# Designing a minibinder against a bacterial 8-oxo-dGTP diphosphatase

The target is an 8-oxo-dGTP diphosphatase from Verrucomicrobiota, a type of enzyme that clears oxidized guanine nucleotides before they enter DNA.

Target sequence: MMLAAMSTPPLPVVCALIEDGAGRVLVAQRPAHKHLGLKWEFAGGKVEPGEAPEAALVREIREELGCTIVLRAPLPRYTHDYGTVVIEMIPFRCALGPGSPAPQAHEHVALRWVTPAELPALDLAPADRPLLAKLGG

Starting binder, a helical design of 76 residues: QSSEAKKRLFLEEEDILFDQKDDIMDLAELQFEYQMLRASKKNRRKLKKKYRRNKKQIEKKYEKKIIEAYKKIMNQ

The two are predicted to dock like this:
């Protein structure tokens, strides 16, 4: 078991900390019928085989939120263990691109712009909670 | 609450639980596919066994969740 765990990479997942330039970040609420339904998260998704993480994030945000983003900076990667699945979270600080439409909830049940002070009180997906320390809180 | 209202509530919760199970099953399958793409010949058999065990664990977990939901809703 230990040798297999050490030889198998986690599933890469990207997420976007989309900032509005006024001290807020975008969070999105998961559909009830998904794993961790109704929890809040930073939007993103799985990196497909052969896809660069940056490209995966731009694609996922366009699909899920209908908007374009500029990737400002990567944040440190980390792993999260759901028990039967282990992911590698690959987060980026982002902003909306010039001329982008406002984000729309194409796949989420709600969107919110929140300050870092508001994040601890949100019912965040466990895999996203480590990012709160990265946002100055 | 009427017996019919409790039954309806349980069936709604059961639907949610089935969909949540399917979502995590899809994630486990994607992880398995990633691992198999990079696996040496020697490791493929181990990965297949682990994947089968993982699927079985997910099934059992959600069977327990459905039973617990039934008890909570129907035995109030």
């Amino acid at each position: 078991m230990m040798l297999a765990a050490m030889s198998t990479p986690p599933l890469p997942v990207v997420c976007a900390l989309i900032e509005d330039g006024a001290g807020r970040v975008l969070v999105a609420q998961r559909p009830a019928h998904k794993h961790l339904g109704l929890k809040w998260e930073f939007a993103g998704g799985k990196v497909e085989p052969g896809e660069a993480p940056e490209a995966a994030l731009v694609r996922e945000i366009r699909e899920e939120l209908g908007c374009t983003i500029v990737l400002r900076a990567p944040l440190p990667r980390y792993t999260h263990d759901y028990g039967t699945v282990v992911i590698e979270m690959i987060p980026f600080r982002c902003a909306l691109g010039p001329g982008s439409p406002a984000p729309q909830a194409h796949e989420h049940v709600a969107l919110r712009w929140v300050t870092p002070a508001e994040l601890p009180a949100l019912d965040l997906a466990p895999a996203d909670r480590p990012l709160l320390a990265k946002l100055g809180g | 609450q009427s017996s019919e209202a409790k039954k309806r509530l349980f069936l709604e919760e059961e639907d949610i639980l089935f969909d949540q199970k399917d979502d995590i099953m899809d994630l486990a399958e994607l992880q398995f596919e990633y691992q198999m793409l990079r696996a040496s010949k020697k490791n493929r058999r181990k990965l297949k066994k682990k994947y089968r065990r993982n699927k079985k664990q997910i099934e059992k977990k959600y069977e327990k969740k459905i039973i617990e939901a039934y008890k909570k809703i129907m035995n109030q």

The site includes the target's polar stretch from R30 to H35, a patch of strand residues (L11, K46, V85 and V86), and loops bearing T8 and T84. Binder helix 1 runs across it, and helix 2 meets those two threonines.

All structures and outcomes here come from prediction, and none has been measured. Each trial mutates the reference, meaning the best design so far.

## Trial 1: Q20K, L27R, K50R and Q57F

Binder Q20 hydrogen-bonds to the target's A32 backbone and lies against H33 and K34. Binder L27 touches target L11, K46 and V85, binder Q57 touches target T84, and binder K50 has no steady partner.

The variant ranks worse and has no reliable pose. New positive charges near the target's lysines may be unwelcome, but no single mutation can be blamed.

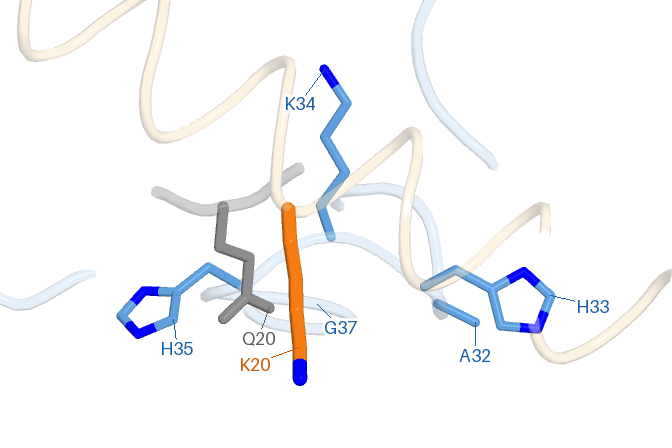
Q20K near target A32, H33, K34 and H35, with the old side chain gray, the new one orange and target residues blue. Here and below, any dashes link polar atoms that lie close in one sampled model; the description keeps to bonds found in a majority of the models.

## Trial 2: D23Q and L37F

Binder D23 forms salt bridges with target R30 and K34 and hydrogen-bonds to the H35 backbone. Binder L37 rests on target P49.

Computed binding goes down, and the binder cannot be placed with confidence. Neutral glutamine cannot form salt bridges, a plausible cause, though L37F may contribute.

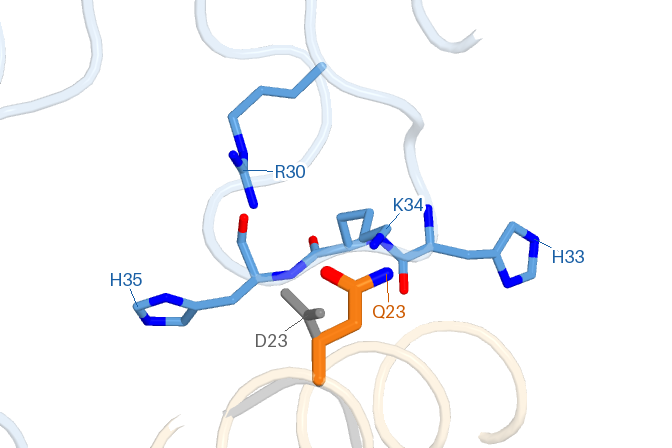
D23Q laid onto the earlier design's pose, beside target R30, K34 and H35.

## Trial 3: L27W and Q35R

Binder L27 sits on target L11, K46 and V85, while binder Q35 touches target T8.

The ranking hardly moves. Tryptophan keeps leucine's partners and adds target V13 and I87, while arginine only grazes target T8, P9 and V86. There seems to be room for a large ring at 27, but the pair brings no net gain and is dropped.

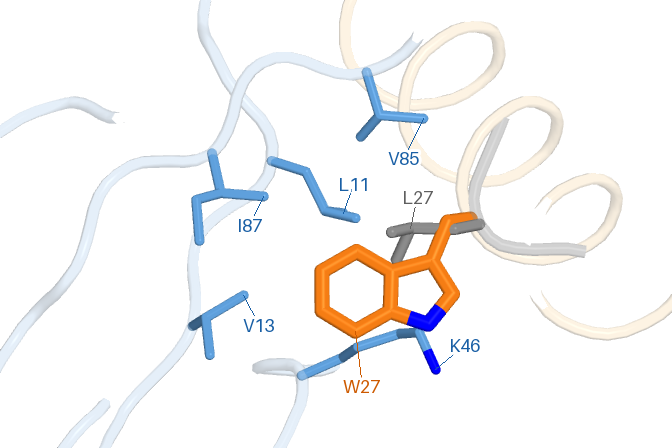
L27W among target L11, V13, K46, V85 and I87.

## Trial 4: I58Q

Binder I58, on helix 2, leans on target T84.

Computed binding is essentially unchanged, so the reference stays. Glutamine keeps the contact and adds a hydrogen bond to T84, while binder Y34 and L37 lose touch with target P12 and P49, respectively. The new bond may merely replace bonds to water.

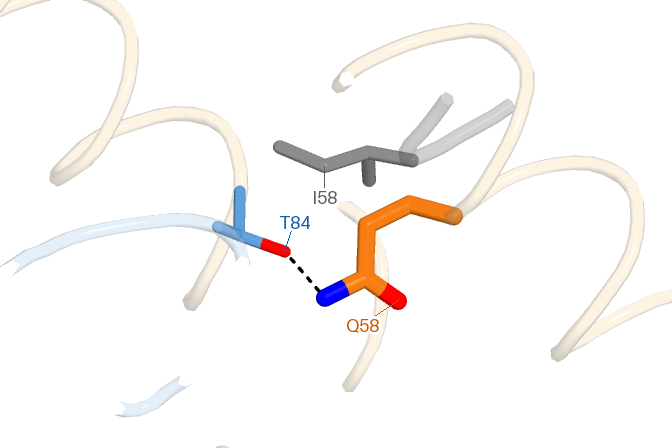
I58Q next to target T84.

## Trial 5: I16A, D23E, L30F and K50Q

Binder I16 touches target H33, binder D23 pairs with target R30 and K34, and binder L30 lies on target L11 and K46. Binder K50 has no stable contact.

This design ranks worse, with no dependable pose. Glutamate preserves the charge at 23, so its extra length may matter, although the trimmed side chain at 16 or the ring at 30 could also be responsible.

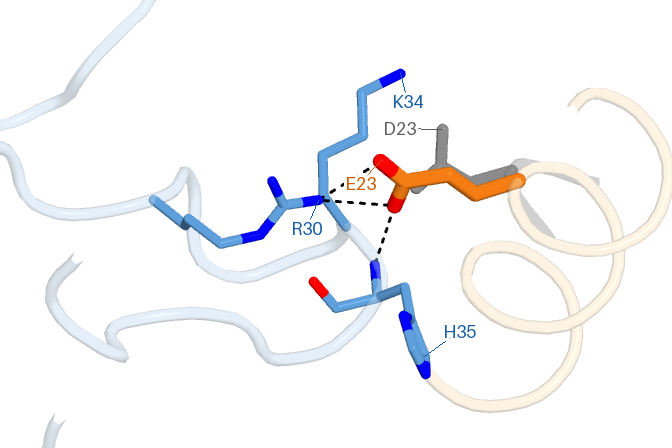
D23E facing target R30, K34 and H35.

## Trial 6: R38F

Binder R38, on helix 1, only brushes target P9.

Computed binding goes up sharply, and this variant becomes the reference. Phenylalanine settles on P9. Binder Q35 now meets P9 too, and binder Q31 gains a hydrogen bond to the target's T84 backbone, though binder L27 loses target K46. Aromatic rings stack well on proline, which probably explains the advantage over a flexible, charged arginine.

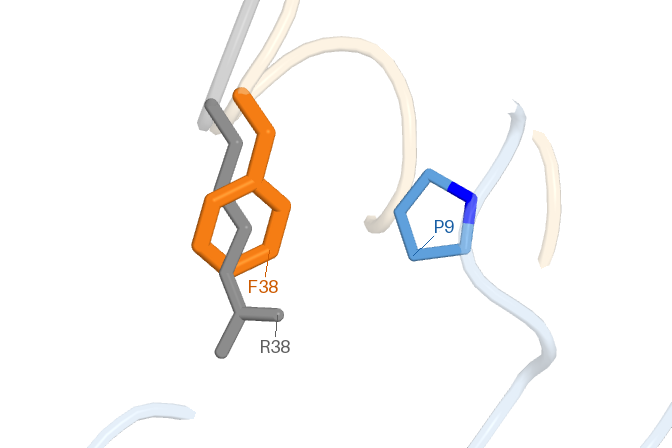
R38F alongside target P9.

## Trial 7: D19E and N43R

Binder D19 lies against target H33, and binder N43 skims target M6.

The pair ranks far worse. Glutamate still touches H33, and arginine makes glancing contact with target A4 and S7. Such small changes in contact do not explain the drop.

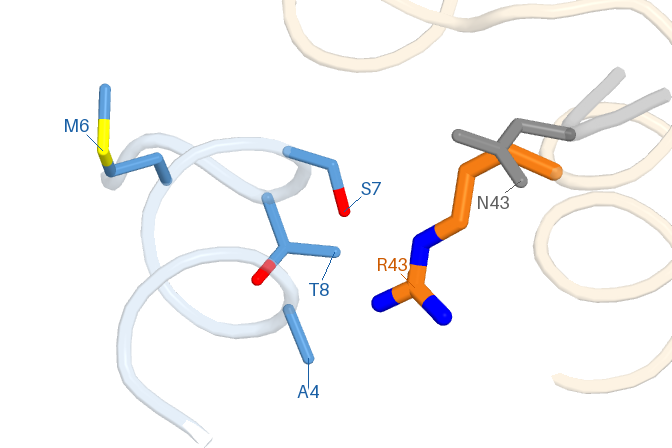
N43R near target A4, M6, S7 and T8.

## Trial 8: Q20S and L30F

Binder Q20 hydrogen-bonds to the backbones of target A32 and H33 and lies along H33, K34 and H35. Binder L30 touches target K46.

Computed binding goes down steeply, and no trustworthy pose emerges. Serine may be too short to fill glutamine's place, but L30F, now present in two poorer variants, is equally suspect.

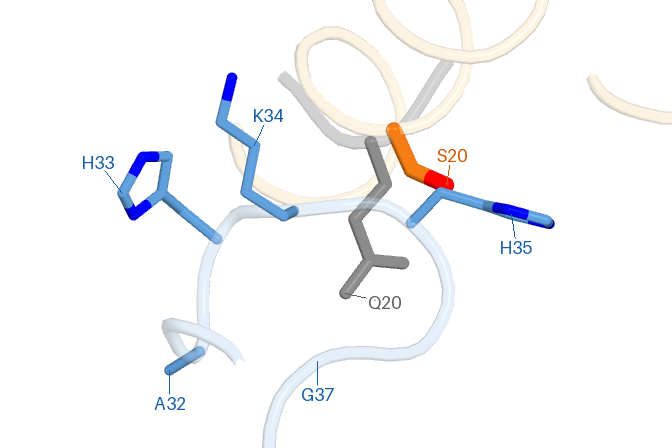
Q20S beside target A32, H33, K34 and H35.

## Trial 9: I24Y

Binder I24 rests against target H35.

This one mutation makes the design rank far worse and leaves its placement uncertain, so there are no contacts to explain the result. One possibility is that tyrosine's hydroxyl would be buried without a hydrogen-bond partner.

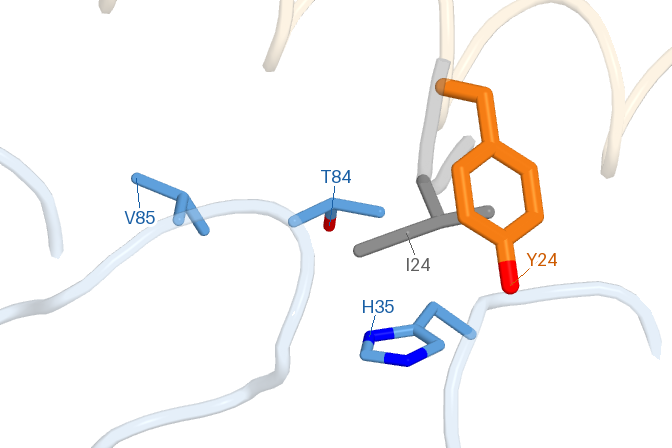
I24Y near target H35, T84 and V85.

## Trial 10: D19A, I24P, L27R and L37F

On the binder, D19 touches the target's H33, I24 its H35, L27 its L11 and V85, and L37 its P49.

The result is a large fall in computed binding, without a credible pose. Proline is likely to disrupt helix 1, and arginine brings charge to a hydrophobic contact, but their effects cannot be separated from the rest.

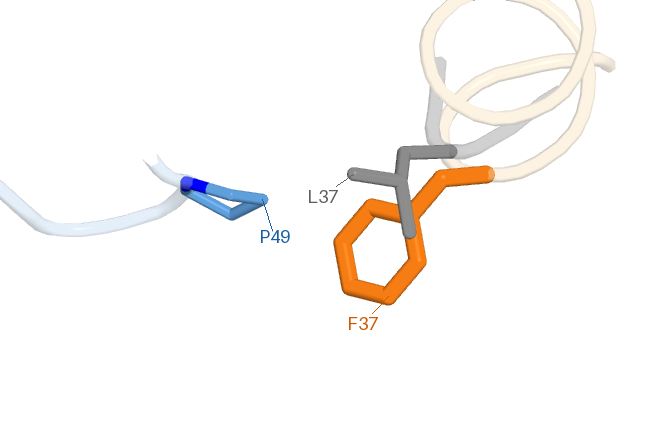
L37F laid onto the earlier design's pose, near target P49.

## Trial 11: D23Q, I24N, Q31L and Y34A

Binder D23 bridges target R30 and K34, and binder I24 touches target H35. Binder Q31 hydrogen-bonds to the target backbone at T84 and V86, while binder Y34 covers target P9 through P12.

The variant ranks far worse and finds no convincing pose. It gives up salt bridges, hydrogen-bonding groups and a broad aromatic surface together, probably too much at once.

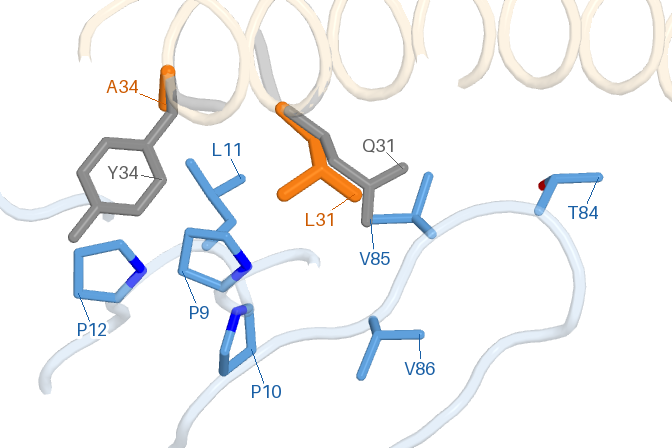
Y34A and Q31L laid onto the earlier design's pose, with target P9 to P12 and T84 to V86.

## Trial 12: I16V, Q20R, D23Y and Q57R

Binder I16 grazes target A32 and H33, binder Q20 and D23 hold the target's R30 to H35 stretch, and binder Q57 meets target T84.

Computed binding goes down a long way, and the pose is unreliable. Removing an acid and adding an arginine beside target R30 and K34 plausibly turns attraction into repulsion, though neither mutation is isolated.

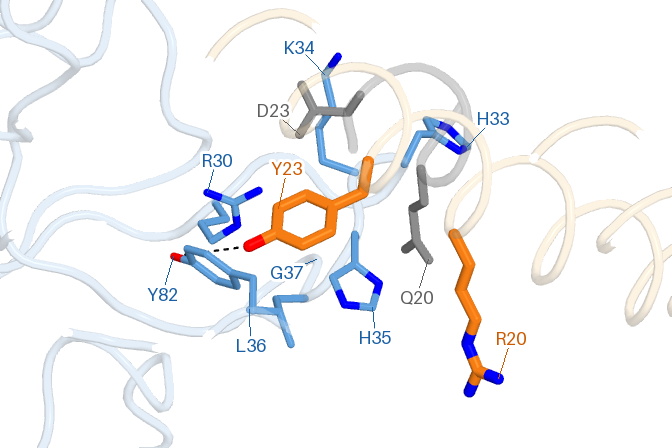
D23Y and Q20R near target R30, H33, K34, H35 and Y82.

## Trial 13: I24F and L30D

Binder I24 touches target H35, and binder L30 touches target K46.

Together the mutations rank better, and both enter the reference. Phenylalanine keeps H35 and reaches target Y82 and V85. Aspartate forms a salt bridge with K46 and also touches target L11. Either could supply the gain. The contrast with I24Y suggests that the hydroxyl was the trouble there, although position 30 differs as well.

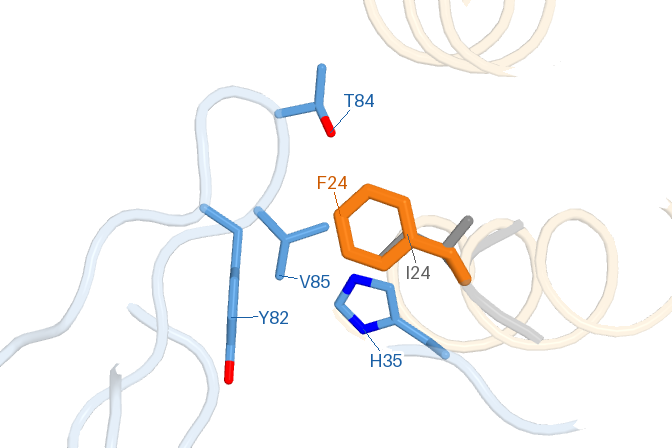
I24F among target H35, Y82, T84 and V85.

## Trial 14: K21E, D26E, D30N and N54S

Binder K21 and D26 have no steady partners. Binder D30 pairs with target K46, and binder N54 hydrogen-bonds to the target's T84 backbone.

Computed binding goes down. Neither glutamate finds a partner. Asparagine and serine stay against the target but lose the salt bridge and the hydrogen bond, respectively. Those losses probably outweigh a new contact between binder L27 and target Y82.

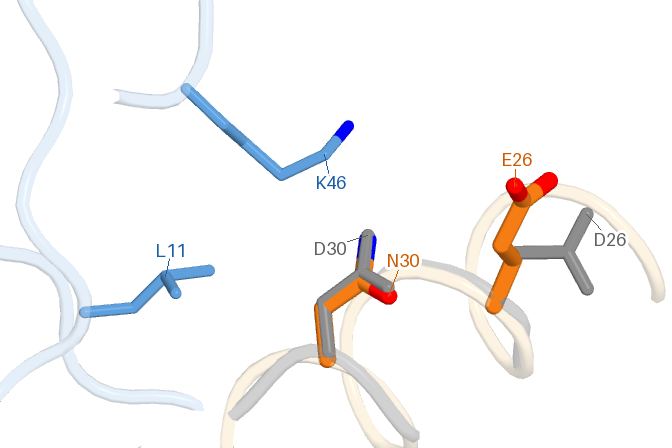
D30N and D26E with target L11 and K46.

## Trial 15: D15E, Q35N, N54A and I58V

Binder D15 brushes target H33. Binder Q35 touches target T8 and P9 and hydrogen-bonds to the P9 backbone. Binder N54 and I58 both meet target T84, the asparagine through a hydrogen bond.

This combination ranks worse. Positions 35 and 54 lose their hydrogen bonds, valine hardly reaches T84, and glutamate has no stable contact. Binder Q31 also loses its bond to T84. A looser hold on that threonine is a likely cause, despite new contacts from binder Q31 to target V86 and binder K50 to target T8.

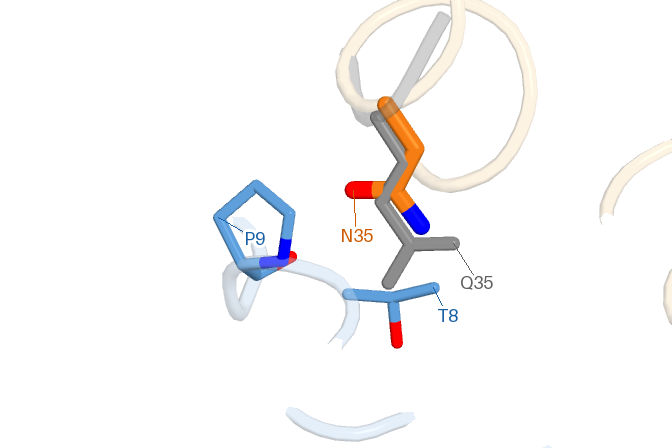
Q35N beside target T8 and P9.

## Trial 16: D19G and Q31Y

In the reference, binder D19 hydrogen-bonds to target H33. Binder Q31 lies on target V85 and bonds to the backbone on either side.

Computed binding holds about level, and neither mutation is adopted. Tyrosine spreads over target L11, T84, V85 and V86, glycine scarcely touches H33, and binder Q35 loses its bond to target P9. Added packing may offset the lost hydrogen bonds.

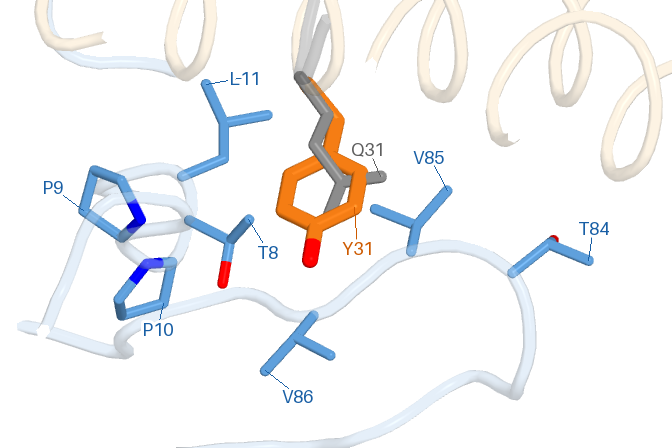
Q31Y with target L11, T84, V85 and V86.

## Trial 17: K50R

Binder K50 makes no consistent contact with the target.

The variant ranks about the same, and the reference stands. Arginine just reaches target T8, while binder I16 loses contact with target H33 and binder D19 loses its bond to it. This conservative swap at the edge seems to matter little.

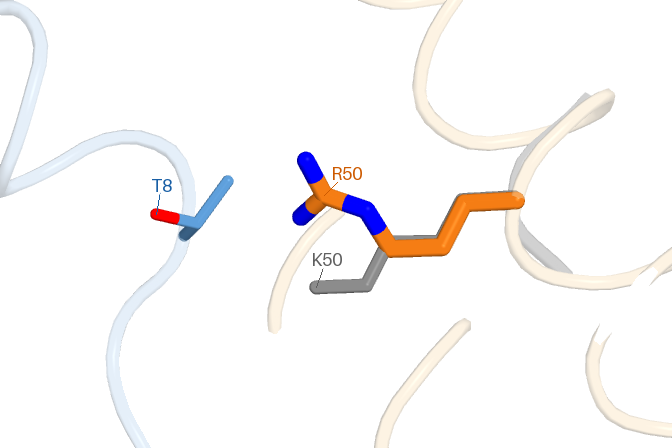
K50R near target T8.

## Trial 18: Q31Y, Q35N, N43E and K46L

Binder Q31 bonds to the target backbone at T84 and V86, and binder Q35 to that of P9. On helix 2, binder N43 grazes target S7, and the binder's own K46 has no steady partner.

Computed binding goes up, and all four mutations are kept. Tyrosine lies on target V85 and V86, and asparagine retains the bond to P9, though binder L27 loses target L11. The new leucine meets target L3 and M6, and binder E43, L47 and K50 also gather on M6. Since Q31Y and Q35N appeared earlier in variants that brought no gain, this patch on helix 2 is an attractive explanation, but an unproven one.

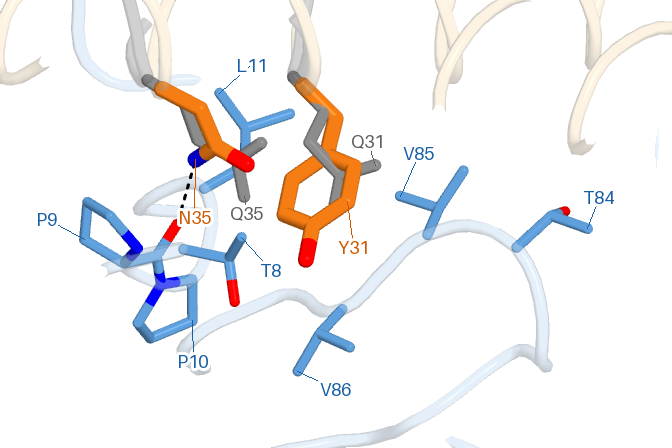
Q31Y and Q35N with target T8, P9, V85 and V86.

## The resulting design

The design from trial 18 is the overall best. It carries I24F, L30D, Q31Y, Q35N, R38F, N43E and K46L, ranks far better than the start, and has a confidently predicted interface.

Final sequence: QSSEAKKRLFLEEEDILFDQKDDFMDLAEDYFEYNMLFASKKERRLLKKKYRRNKKQIEKKYEKKIIEAYKKIMNQ

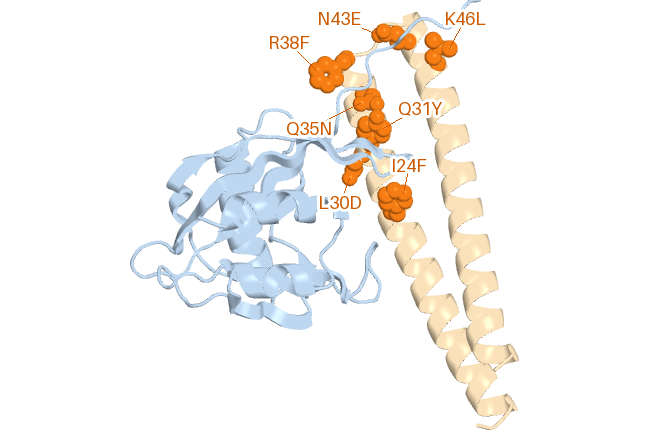
The whole final complex, with the target pale blue, the binder pale orange and side chains that differ from the start as orange spheres.

## What this target wants

The predictions favor a first helix that matches both the target's basic residues and its nonpolar surfaces. Binder D23 pairs with target R30 and K34, binder D30 with target K46, and binder Q20 bonds to the neighboring loop's backbone. The clearest preference, and the only gain traced to one mutation, is phenylalanine at binder 38 against target P9. Binder Y34 covers target P9 through P12, while binder F24, L27 and Y31 surround target V85.

On helix 2, the predictions favor asparagine at 54 for the target's T84 backbone and, more tentatively, leucine at 46 for target L3 and M6. Binder 58 tolerates glutamine, and binder 50 arginine.

Tyrosine at binder 24 is disfavored on its own. Every variant that replaces binder Q20, D23 or N54, or puts arginine at 27 or phenylalanine at 30 or 37, also ranks worse, though always with other mutations present. Extra contacts alone do not ensure a predicted gain.